Redesigning a nanobody against a MerR family regulator

The target is a MerR family transcriptional regulator from Vibrio.

Target sequence: MFQIGELAKRCGVSTDTLRFYEKNALISPAGRSDSGYRLYDEENQKQVSFILKAKELGLSLEEIKELLDDSAAR

Starting nanobody sequence: QVQLVESGGGLVQAGGSLRLSCAASGFTDGILIMAWYRQAPGKEREWVAAISSNGNITKYADSVKGRFTISRDNAKNTVYLQMNSLKPEDTAVYYCYVLSFDSYWGQGTQVTVSA

Backbone model:
């Protein structure tokens, strides 16, 4: 598991972009450190990669969120 | 094992039509998006069209709008690309693309449009 800075590096986006995605419930932290910092995992990396790829396919963030929410309900 | 099998490519004269198919199998998780990309010789691969798993969201590149239609058969995890009014510049290898949380690519099918 890793902090938001490493997630941003792995995904090629800014930490502000990741915070925006988290604020809009597109991603959620996988856990917390002993000090209480948000921790992310490879599933979070896959979720961000999906968002970026879906945007390349012309989908809006609202449409992407709908797909992610529908996938989670299954 | 995940498999994507494209079919329907071939040689056609300008103004003609072709229908591509891609059958997806071996997925244990839900497919979120199915799409088509294409790559002409000496060019970068480019996105063509996409359809969401429930069929409610369809998207097209500007270069194919009004000529190509993406659709899917919900019962068979099969995506189609109906290509009408084909032009020589549509000549490319067409790749099926499936997006769950990971990306999956087909092997490609050749489409050649002669003048």
């Amino acid at each position: 598991m890793f902090q938001i800075g490493e997630l941003a590096k792995r995904c090629g986006v800014s930490t502000d972009t990741l915070r925006f995605y988290e604020k809009n419930a597109l991603i959620s932290p996988a856990g917390r450190s002993d000090s209480g910092y948000r921790l992310y995992d490879e599933e979070n990396q896959k979720q961000v990669s999906f968002i970026l790829k879906a945007k390349e396919l012309g989908l809006s963030l609202e449409e992407i969120k709908e797909l992610l929410d529908d996938s989670a309900a299954r | 094992q995940v498999q994507l099998v494209e079919s329907g490519g071939g040689l056609v004269q300008a103004g003609g039509s072709l229908r591509l198919s891609c059958a997806a199998s071996g997925f244990t998780d839900g497919i979120l998006i199915m799409a088509w990309y294409r790559q002409a010789p000496g060019k970068e691969r480019e996105w063509v069209a996409a359809i969401s798993s429930n069929g409610n969201i369809t998207k097209y590149a500007d270069s194919v709008k009004g000529r190509f239609t993406i659709s899917r058969d919900n019962a068979k995890n099969t995506v189609y690309l109906q290509m009408n009014s084909l032009k020589p510049e549509d000549t490319a290898v067409y790749y099926c693309y499936v997006l769950s949380f990971d990306s999956y690519w087909g092997q490609g099918t050749q489409v050649t449009v002669s003048a």

Every statement about binding here rests on scoring the interfaces of predicted structures, so structures and outcomes alike are computed rather than measured.

Trial 1 changes Phe101 to Tyr in CDR3 of the starting nanobody (numbered sequentially along the chain), which serves as the first reference. Computed binding is essentially unchanged, and the reference stays. Tyrosine keeps the ring's contacts with target Phe50 and Leu68 and also reaches Lys46, but the added hydroxyl brings no evident benefit.

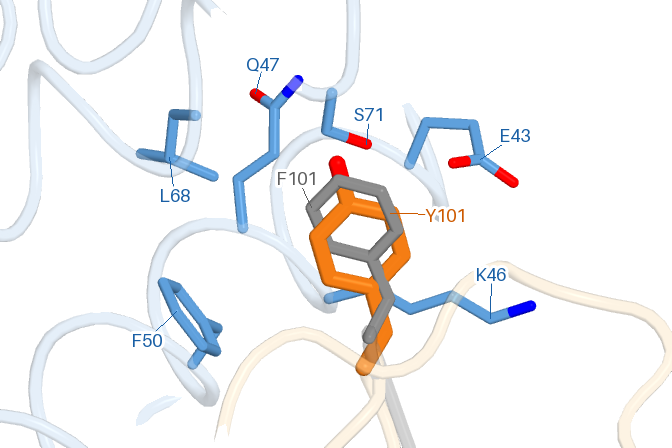
Phe101 (gray) to Tyr (orange), with target residues in blue, including Lys46, Phe50 and Leu68. These views use one predicted model apiece and draw its polar contacts as dashes; the discussion ignores those that don't recur across predictions.

Trial 2 changes Lys59 to Gly and Ser103 to Glu. The variant scores below the reference. Binder Lys59, in CDR2, lies against target Gly58 and Leu59 and forms a salt bridge with Glu63; glycine keeps none of this. In CDR3, Glu103 rests against target Lys53 without the hydrogen bond that serine made. Either loss could explain the decline.

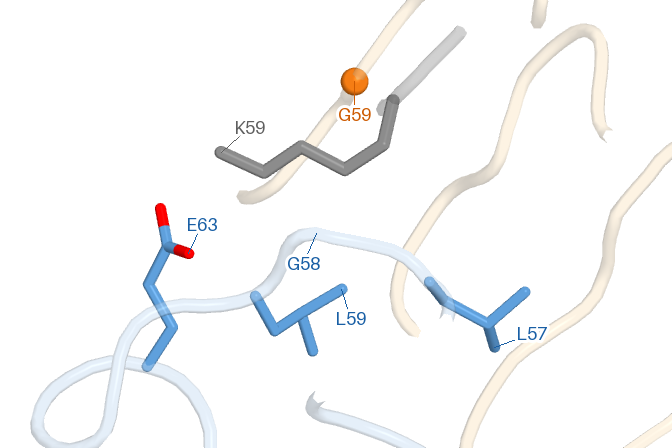
Lys59 to Gly, beside target Gly58, Leu59 and Glu63.

Trial 3 combines Leu32 to Lys, Asn54 to Gly, Asn56 to Ser and Ser103 to Ala. The modelled interface improves, and this design becomes the reference. In CDR1, lysine's long chain preserves the contact with target Phe50 while adding a hydrogen bond to Ser71. Ala103 trades a hydrogen bond for simple packing against target Lys53, and binder Leu99 gains contact with target Ala54. Binder positions 54 and 56 make no lasting contact before or after. No single change can be credited.

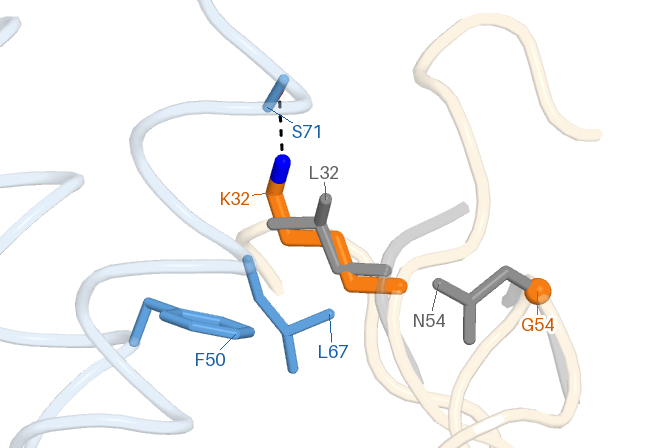
Leu32 to Lys and Asn54 to Gly, with target Phe50, Leu67 and Ser71.

Trial 4 changes Phe101 to Leu. Computed binding goes up, and leucine is carried forward. In this background, both side chains lie against target Lys46 and Phe50, so the contacts alone do not explain the gain. The smaller hydrophobic group may simply fit this surface more comfortably.

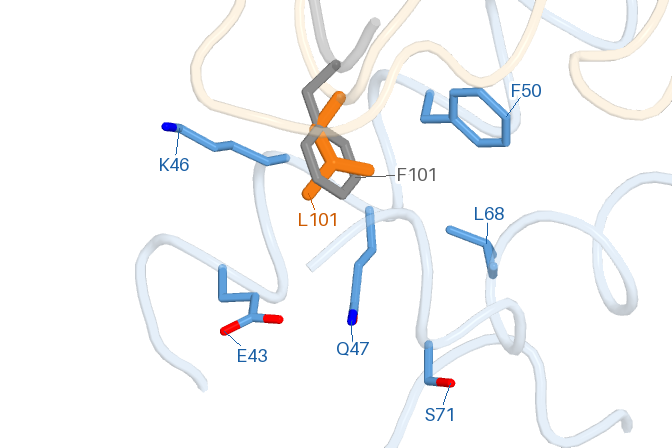
Phe101 to Leu, near target Lys46, Gln47 and Phe50.

In trial 5, Ala103 to Gln is computed to be unfavorable. Both residues touch target Lys53, and the glutamine amide finds no hydrogen bond. A longer polar side chain may give up freedom of movement and contact with water here for nothing in return. Alanine stays.

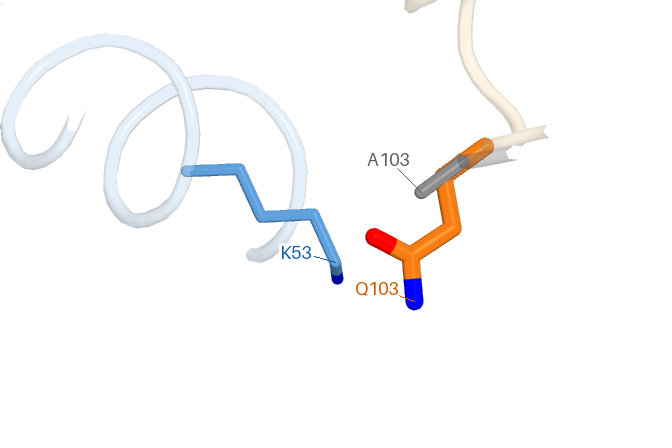
Ala103 to Gln, next to target Lys53.

Trial 6 changes Ile57 to Asn in CDR2 and is inferior by the score. Isoleucine sits against target Glu63, whereas asparagine makes a hydrogen bond to it. That bond, which must compete with water, appears to be worth less than the packing of the branched hydrocarbon it replaces.

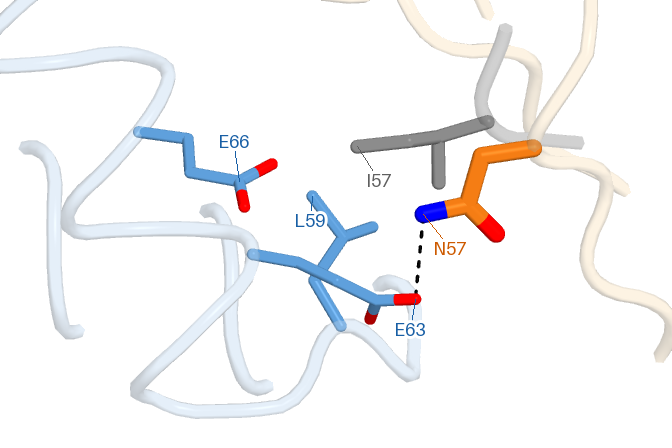
Ile57 to Asn, with target Leu59, Glu63 and Glu66.

Trial 7 brings together Asp29 to Ser, Ile33 to Leu, Ser53 to His and Tyr97 to Glu. Computed binding goes down. Target Leu57 loses its contacts with binder positions 33 and 97. Target Lys53 gains a salt bridge from Glu97 and a hydrogen bond from binder Tyr37, but parts from Ala103. Binder positions 29 and 53 remain unengaged. The new polar bonds apparently fail to repay the lost hydrophobic packing, although the changes are not separated.

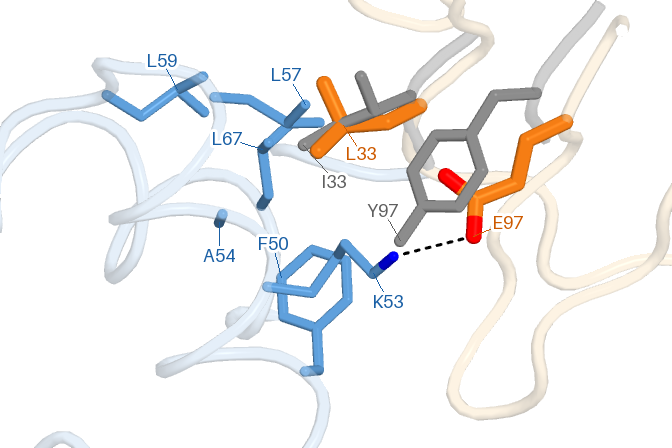
Ile33 to Leu and Tyr97 to Glu, with target Phe50, Lys53 and Leu57.

Trial 8 changes Ile57 to Ala and scores far below the reference. The variant cannot be placed reliably on the target, so its contacts are unknown. Alanine removes most of the side chain that lay against target Glu63, suggesting that this bulk helps to seat CDR2.

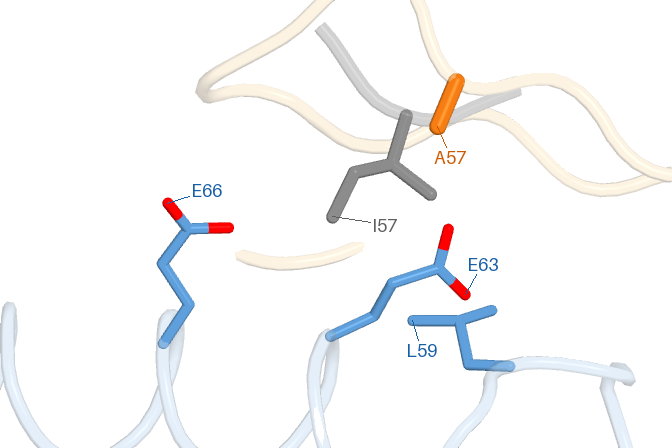
Ile57 to Ala, shown with target Leu59, Glu63 and Glu66.

Trial 9 changes Lys59 to Asp, which is computed to be strongly unfavorable. Again, no dependable binding arrangement emerges. A short, negative side chain replaces the long, positive one that paired with target Glu63 and lay along Gly58 and Leu59. Charge repulsion and lost packing are both likely causes.

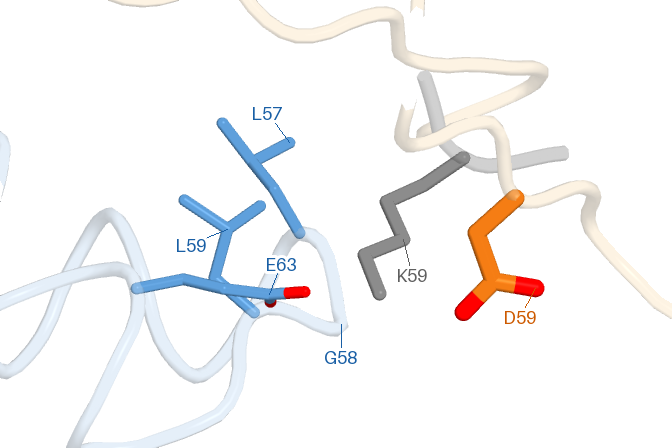
Lys59 to Asp, shown with target Gly58, Leu59 and Glu63.

Trial 10 pairs Ile57 to Leu with Leu101 to Thr. The modelled interface deteriorates sharply. The new leucine still meets target Glu63 and adds Leu59, but Thr101 leaves target Phe50 and only grazes Lys46. Binder Ile33 also loses Phe50, while binder Ala35 and Ala50 lose target Leu57. Poorer coverage of these hydrophobic residues is a plausible cause, whichever change produces it.

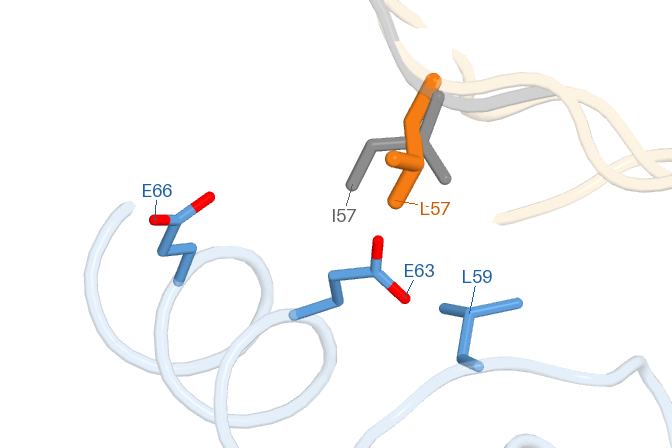
Ile57 to Leu, beside target Leu59 and Glu63.

Trial 11 combines Ser53 to Asn, Ile57 to Lys, Leu99 to Ile and Ser100 to Thr. It is markedly inferior by the score. Binder Leu99 spans target Phe50, Lys53 and Ala54, but isoleucine, which branches closer to the backbone, retains only Phe50. Lys57 touches target Glu63 without forming a salt bridge. Asn53 just brushes target Leu67, and position 100 remains at the fringe of Phe50. The changes at 57 and 99 are the likelier culprits.

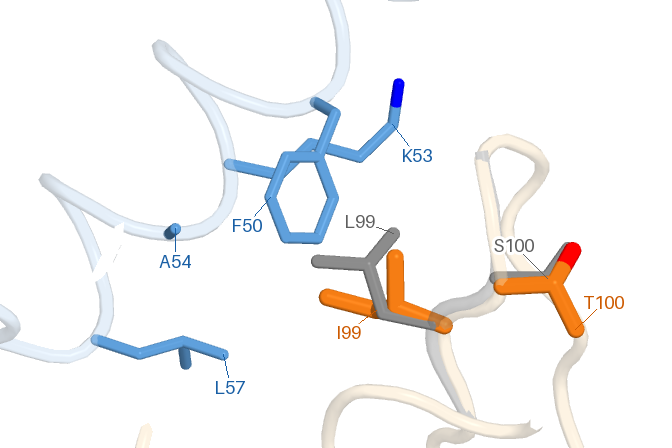
Leu99 to Ile and Ser100 to Thr, with target Phe50, Lys53 and Ala54.

Trial 12 changes Asp29 to Leu, Tyr97 to Trp, Leu99 to Val and Asp102 to Ala. Computed binding goes down steeply, and the predicted complex is too uncertain to read. In the reference, Tyr97 contacts target Leu57, Leu99 lies over target Phe50, Lys53 and Ala54, and Asp102 forms a salt bridge with target Lys46; Asp29 has no stable partner. Disturbing several CDR3 contacts at once may leave the loop poorly anchored.

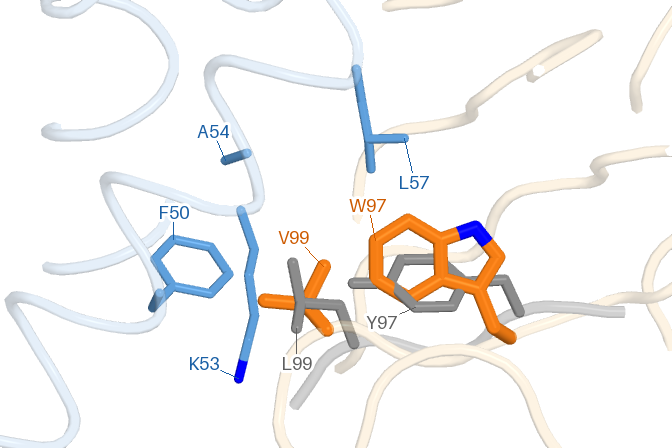
Leu99 to Val and Tyr97 to Trp, laid onto the reference pose, with target Phe50, Lys53 and Leu57.

Trial 13 pairs Gly30 to Ser with Ser100 to Thr. The variant is superior by the score and becomes the reference. The contacts offer no explanation: position 30 stays unengaged, and position 100 still only skims target Phe50. Both new residues restrict the backbone more than the old ones, so they may steady their loops. The result also suggests that Thr100 was not the main liability in trial 11.

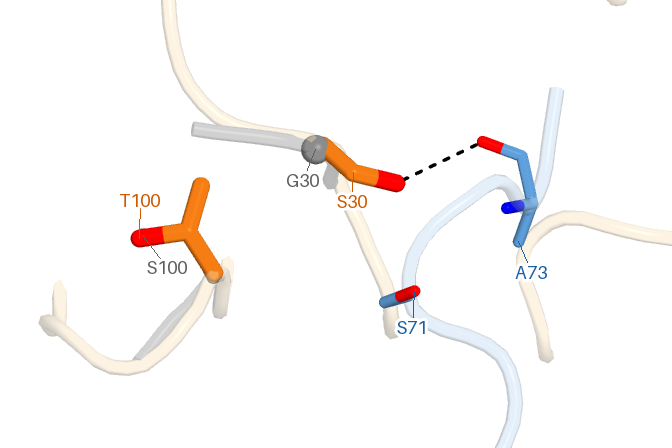
Gly30 to Ser and Ser100 to Thr, with target Ser71 and Ala73.

Trial 14 changes Lys32 to Tyr and Leu101 to Asn. The modelled interface deteriorates. In the reference, Lys32 now donates its hydrogen bond to the backbone of target Leu67. Tyrosine loses that bond, though it keeps target Phe50 and adds Leu68 and Ser71. Asn101 lets go of target Lys46 and Phe50. Neighboring contacts are both gained and lost, with binder Ile33 leaving Phe50. The missing bond and the thinner packing around that ring may both contribute.

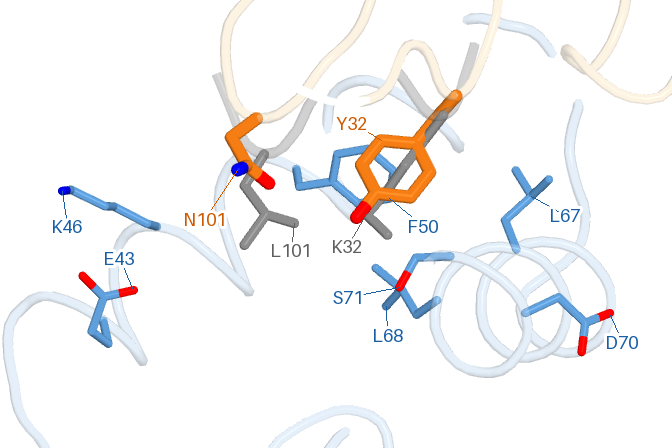
Lys32 to Tyr and Leu101 to Asn, with target Lys46, Phe50, Leu67 and Leu68.

In trial 15, Lys32 to Trp scores far below the reference. Like tyrosine, tryptophan lies against target Phe50, Leu68 and Ser71 and lacks the hydrogen bond to the Leu67 backbone. Because this change is made alone, it gives firmer grounds to infer that the site prefers a slender chain with a polar tip to a bulky ring.

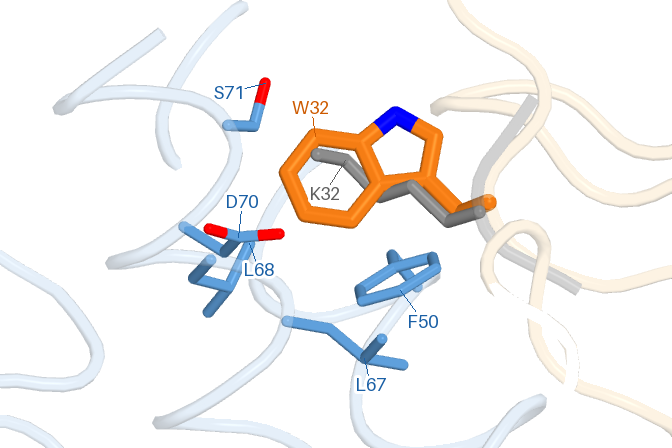
Lys32 to Trp, near target Phe50, Leu67, Leu68 and Ser71.

Trial 16 pairs Ala50 to Leu with Leu101 to Glu. The combination is computed to be highly unfavorable. Binder Leu50 keeps target Leu57 and adds Leu59. Glu101 forms a salt bridge with target Lys46 and a backbone hydrogen bond with Ser49, but abandons Phe50. The nanobody also shifts, so Lys32 loses its bond to target Leu67, Ile33 loses target Ala54, and Ala35 loses target Leu57. The local gains seem to come at the expense of the overall fit.

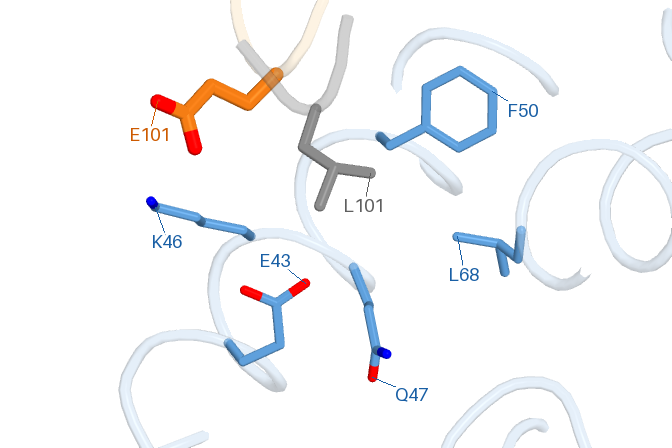
Leu101 to Glu, with target Glu43, Lys46 and Phe50.

Trial 17 combines Ser30 to Thr, Lys32 to Ala, Ile33 to Met and Thr100 to Ile. Computed binding goes down greatly. Ala32 still touches target Phe50 but cannot make lysine's hydrogen bond. Met33 keeps target Leu57, Leu59 and Leu67 while losing Phe50 and Ala54, and binder Leu101 loses target Lys46. Thr30 and Ile100 make only glancing contacts. The CDR1 losses probably outweigh new contacts from binder Tyr37 and Leu99 to target Glu56 and Ala54, respectively.

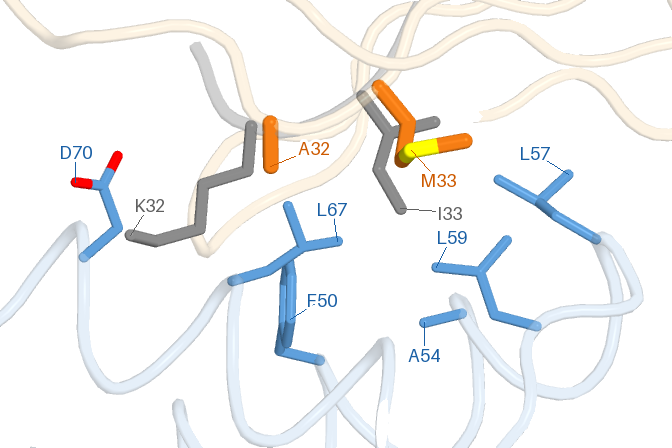
Ile33 to Met and Lys32 to Ala, with target Phe50, Ala54, Leu57 and Leu67.

Trial 18 changes Ser30 to His, Ile57 to Ala, Leu99 to Ala and Asp102 to Thr. The result is far inferior by the score. The salt bridge to target Lys46 disappears, and binder positions 99 and 103 lose target Lys53, which meets Tyr37 and Tyr97 instead. His30 only brushes target Asp70 and Ala73. Ala57 still reaches target Glu63, but that change alone was very costly in trial 8, so the CDR3 losses need not be the whole explanation.

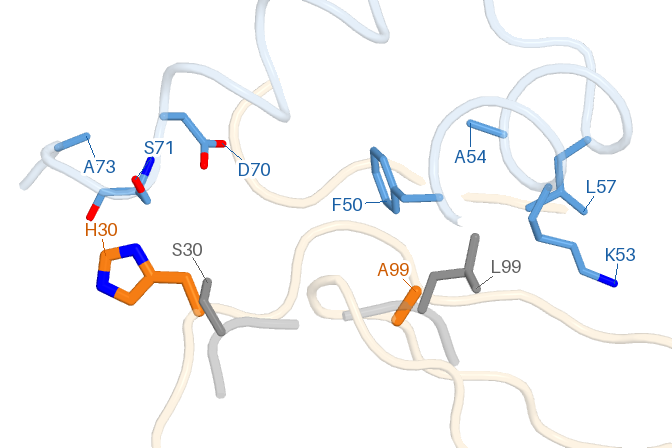
Leu99 to Ala and Ser30 to His, with target Phe50, Lys53, Asp70 and Ala73.

In trial 19, Ser30 to Ala scores about level with the reference, which is retained. Neither residue holds a contact with the target, and the serine hydroxyl appears dispensable.

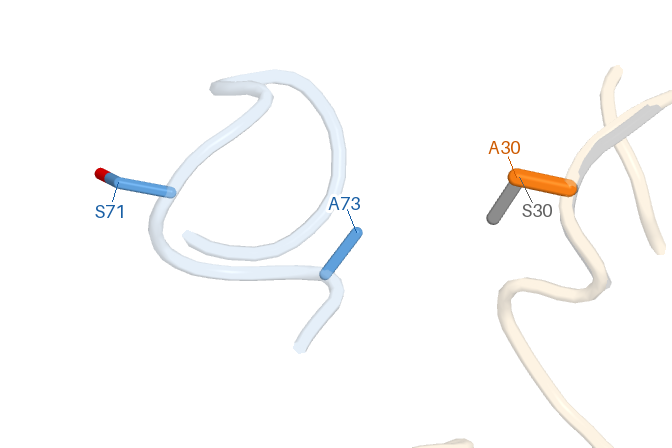
Ser30 to Ala, with target Ser71 and Ala73.

The best design overall is the one from trial 13, and its predicted binding is far above that of the starting nanobody. It carries Gly30 to Ser, Leu32 to Lys, Asn54 to Gly, Asn56 to Ser, Ser100 to Thr, Phe101 to Leu and Ser103 to Ala, and its interface is modelled with confidence.

Final sequence: QVQLVESGGGLVQAGGSLRLSCAASGFTDSIKIMAWYRQAPGKEREWVAAISSGGSITKYADSVKGRFTISRDNAKNTVYLQMNSLKPEDTAVYYCYVLTLDAYWGQGTQVTVSA

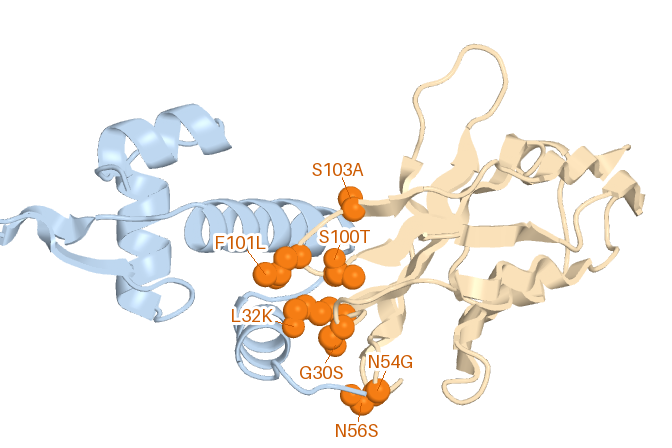
The final complex, with the target in pale blue, the nanobody in pale orange and the side chains that differ from the start as orange spheres.

Against this target, the predictions favor close coverage of the hydrophobic surface formed by Phe50, Ala54, Leu57, Leu59 and Leu67. Binder Ile33 reaches across all of it. Leucines at binder positions 99 and 101 cover target Phe50, while binder Ala35, Tyr37, Trp47, Ala50 and Tyr97 surround target Leu57. Around this core, the favored design pairs Lys59 with target Glu63 and Asp102 with target Lys46, and makes hydrogen bonds from Lys32 to the target's Leu67 backbone and from Tyr37 to target Glu56. It also keeps isoleucine at binder position 57, against Glu63, and a small residue at 103, against target Lys53.

The predictions most clearly disfavor a bulky ring at binder position 32, a smaller or polar residue at 57, a negative charge at 59 and glutamine at 103. Combined changes also warn, less directly, against polar replacements for Leu101 and against reshaping Ile33 or Leu99. In these models, a new hydrogen bond or salt bridge does not make up for lost packing on target Phe50 or Leu57.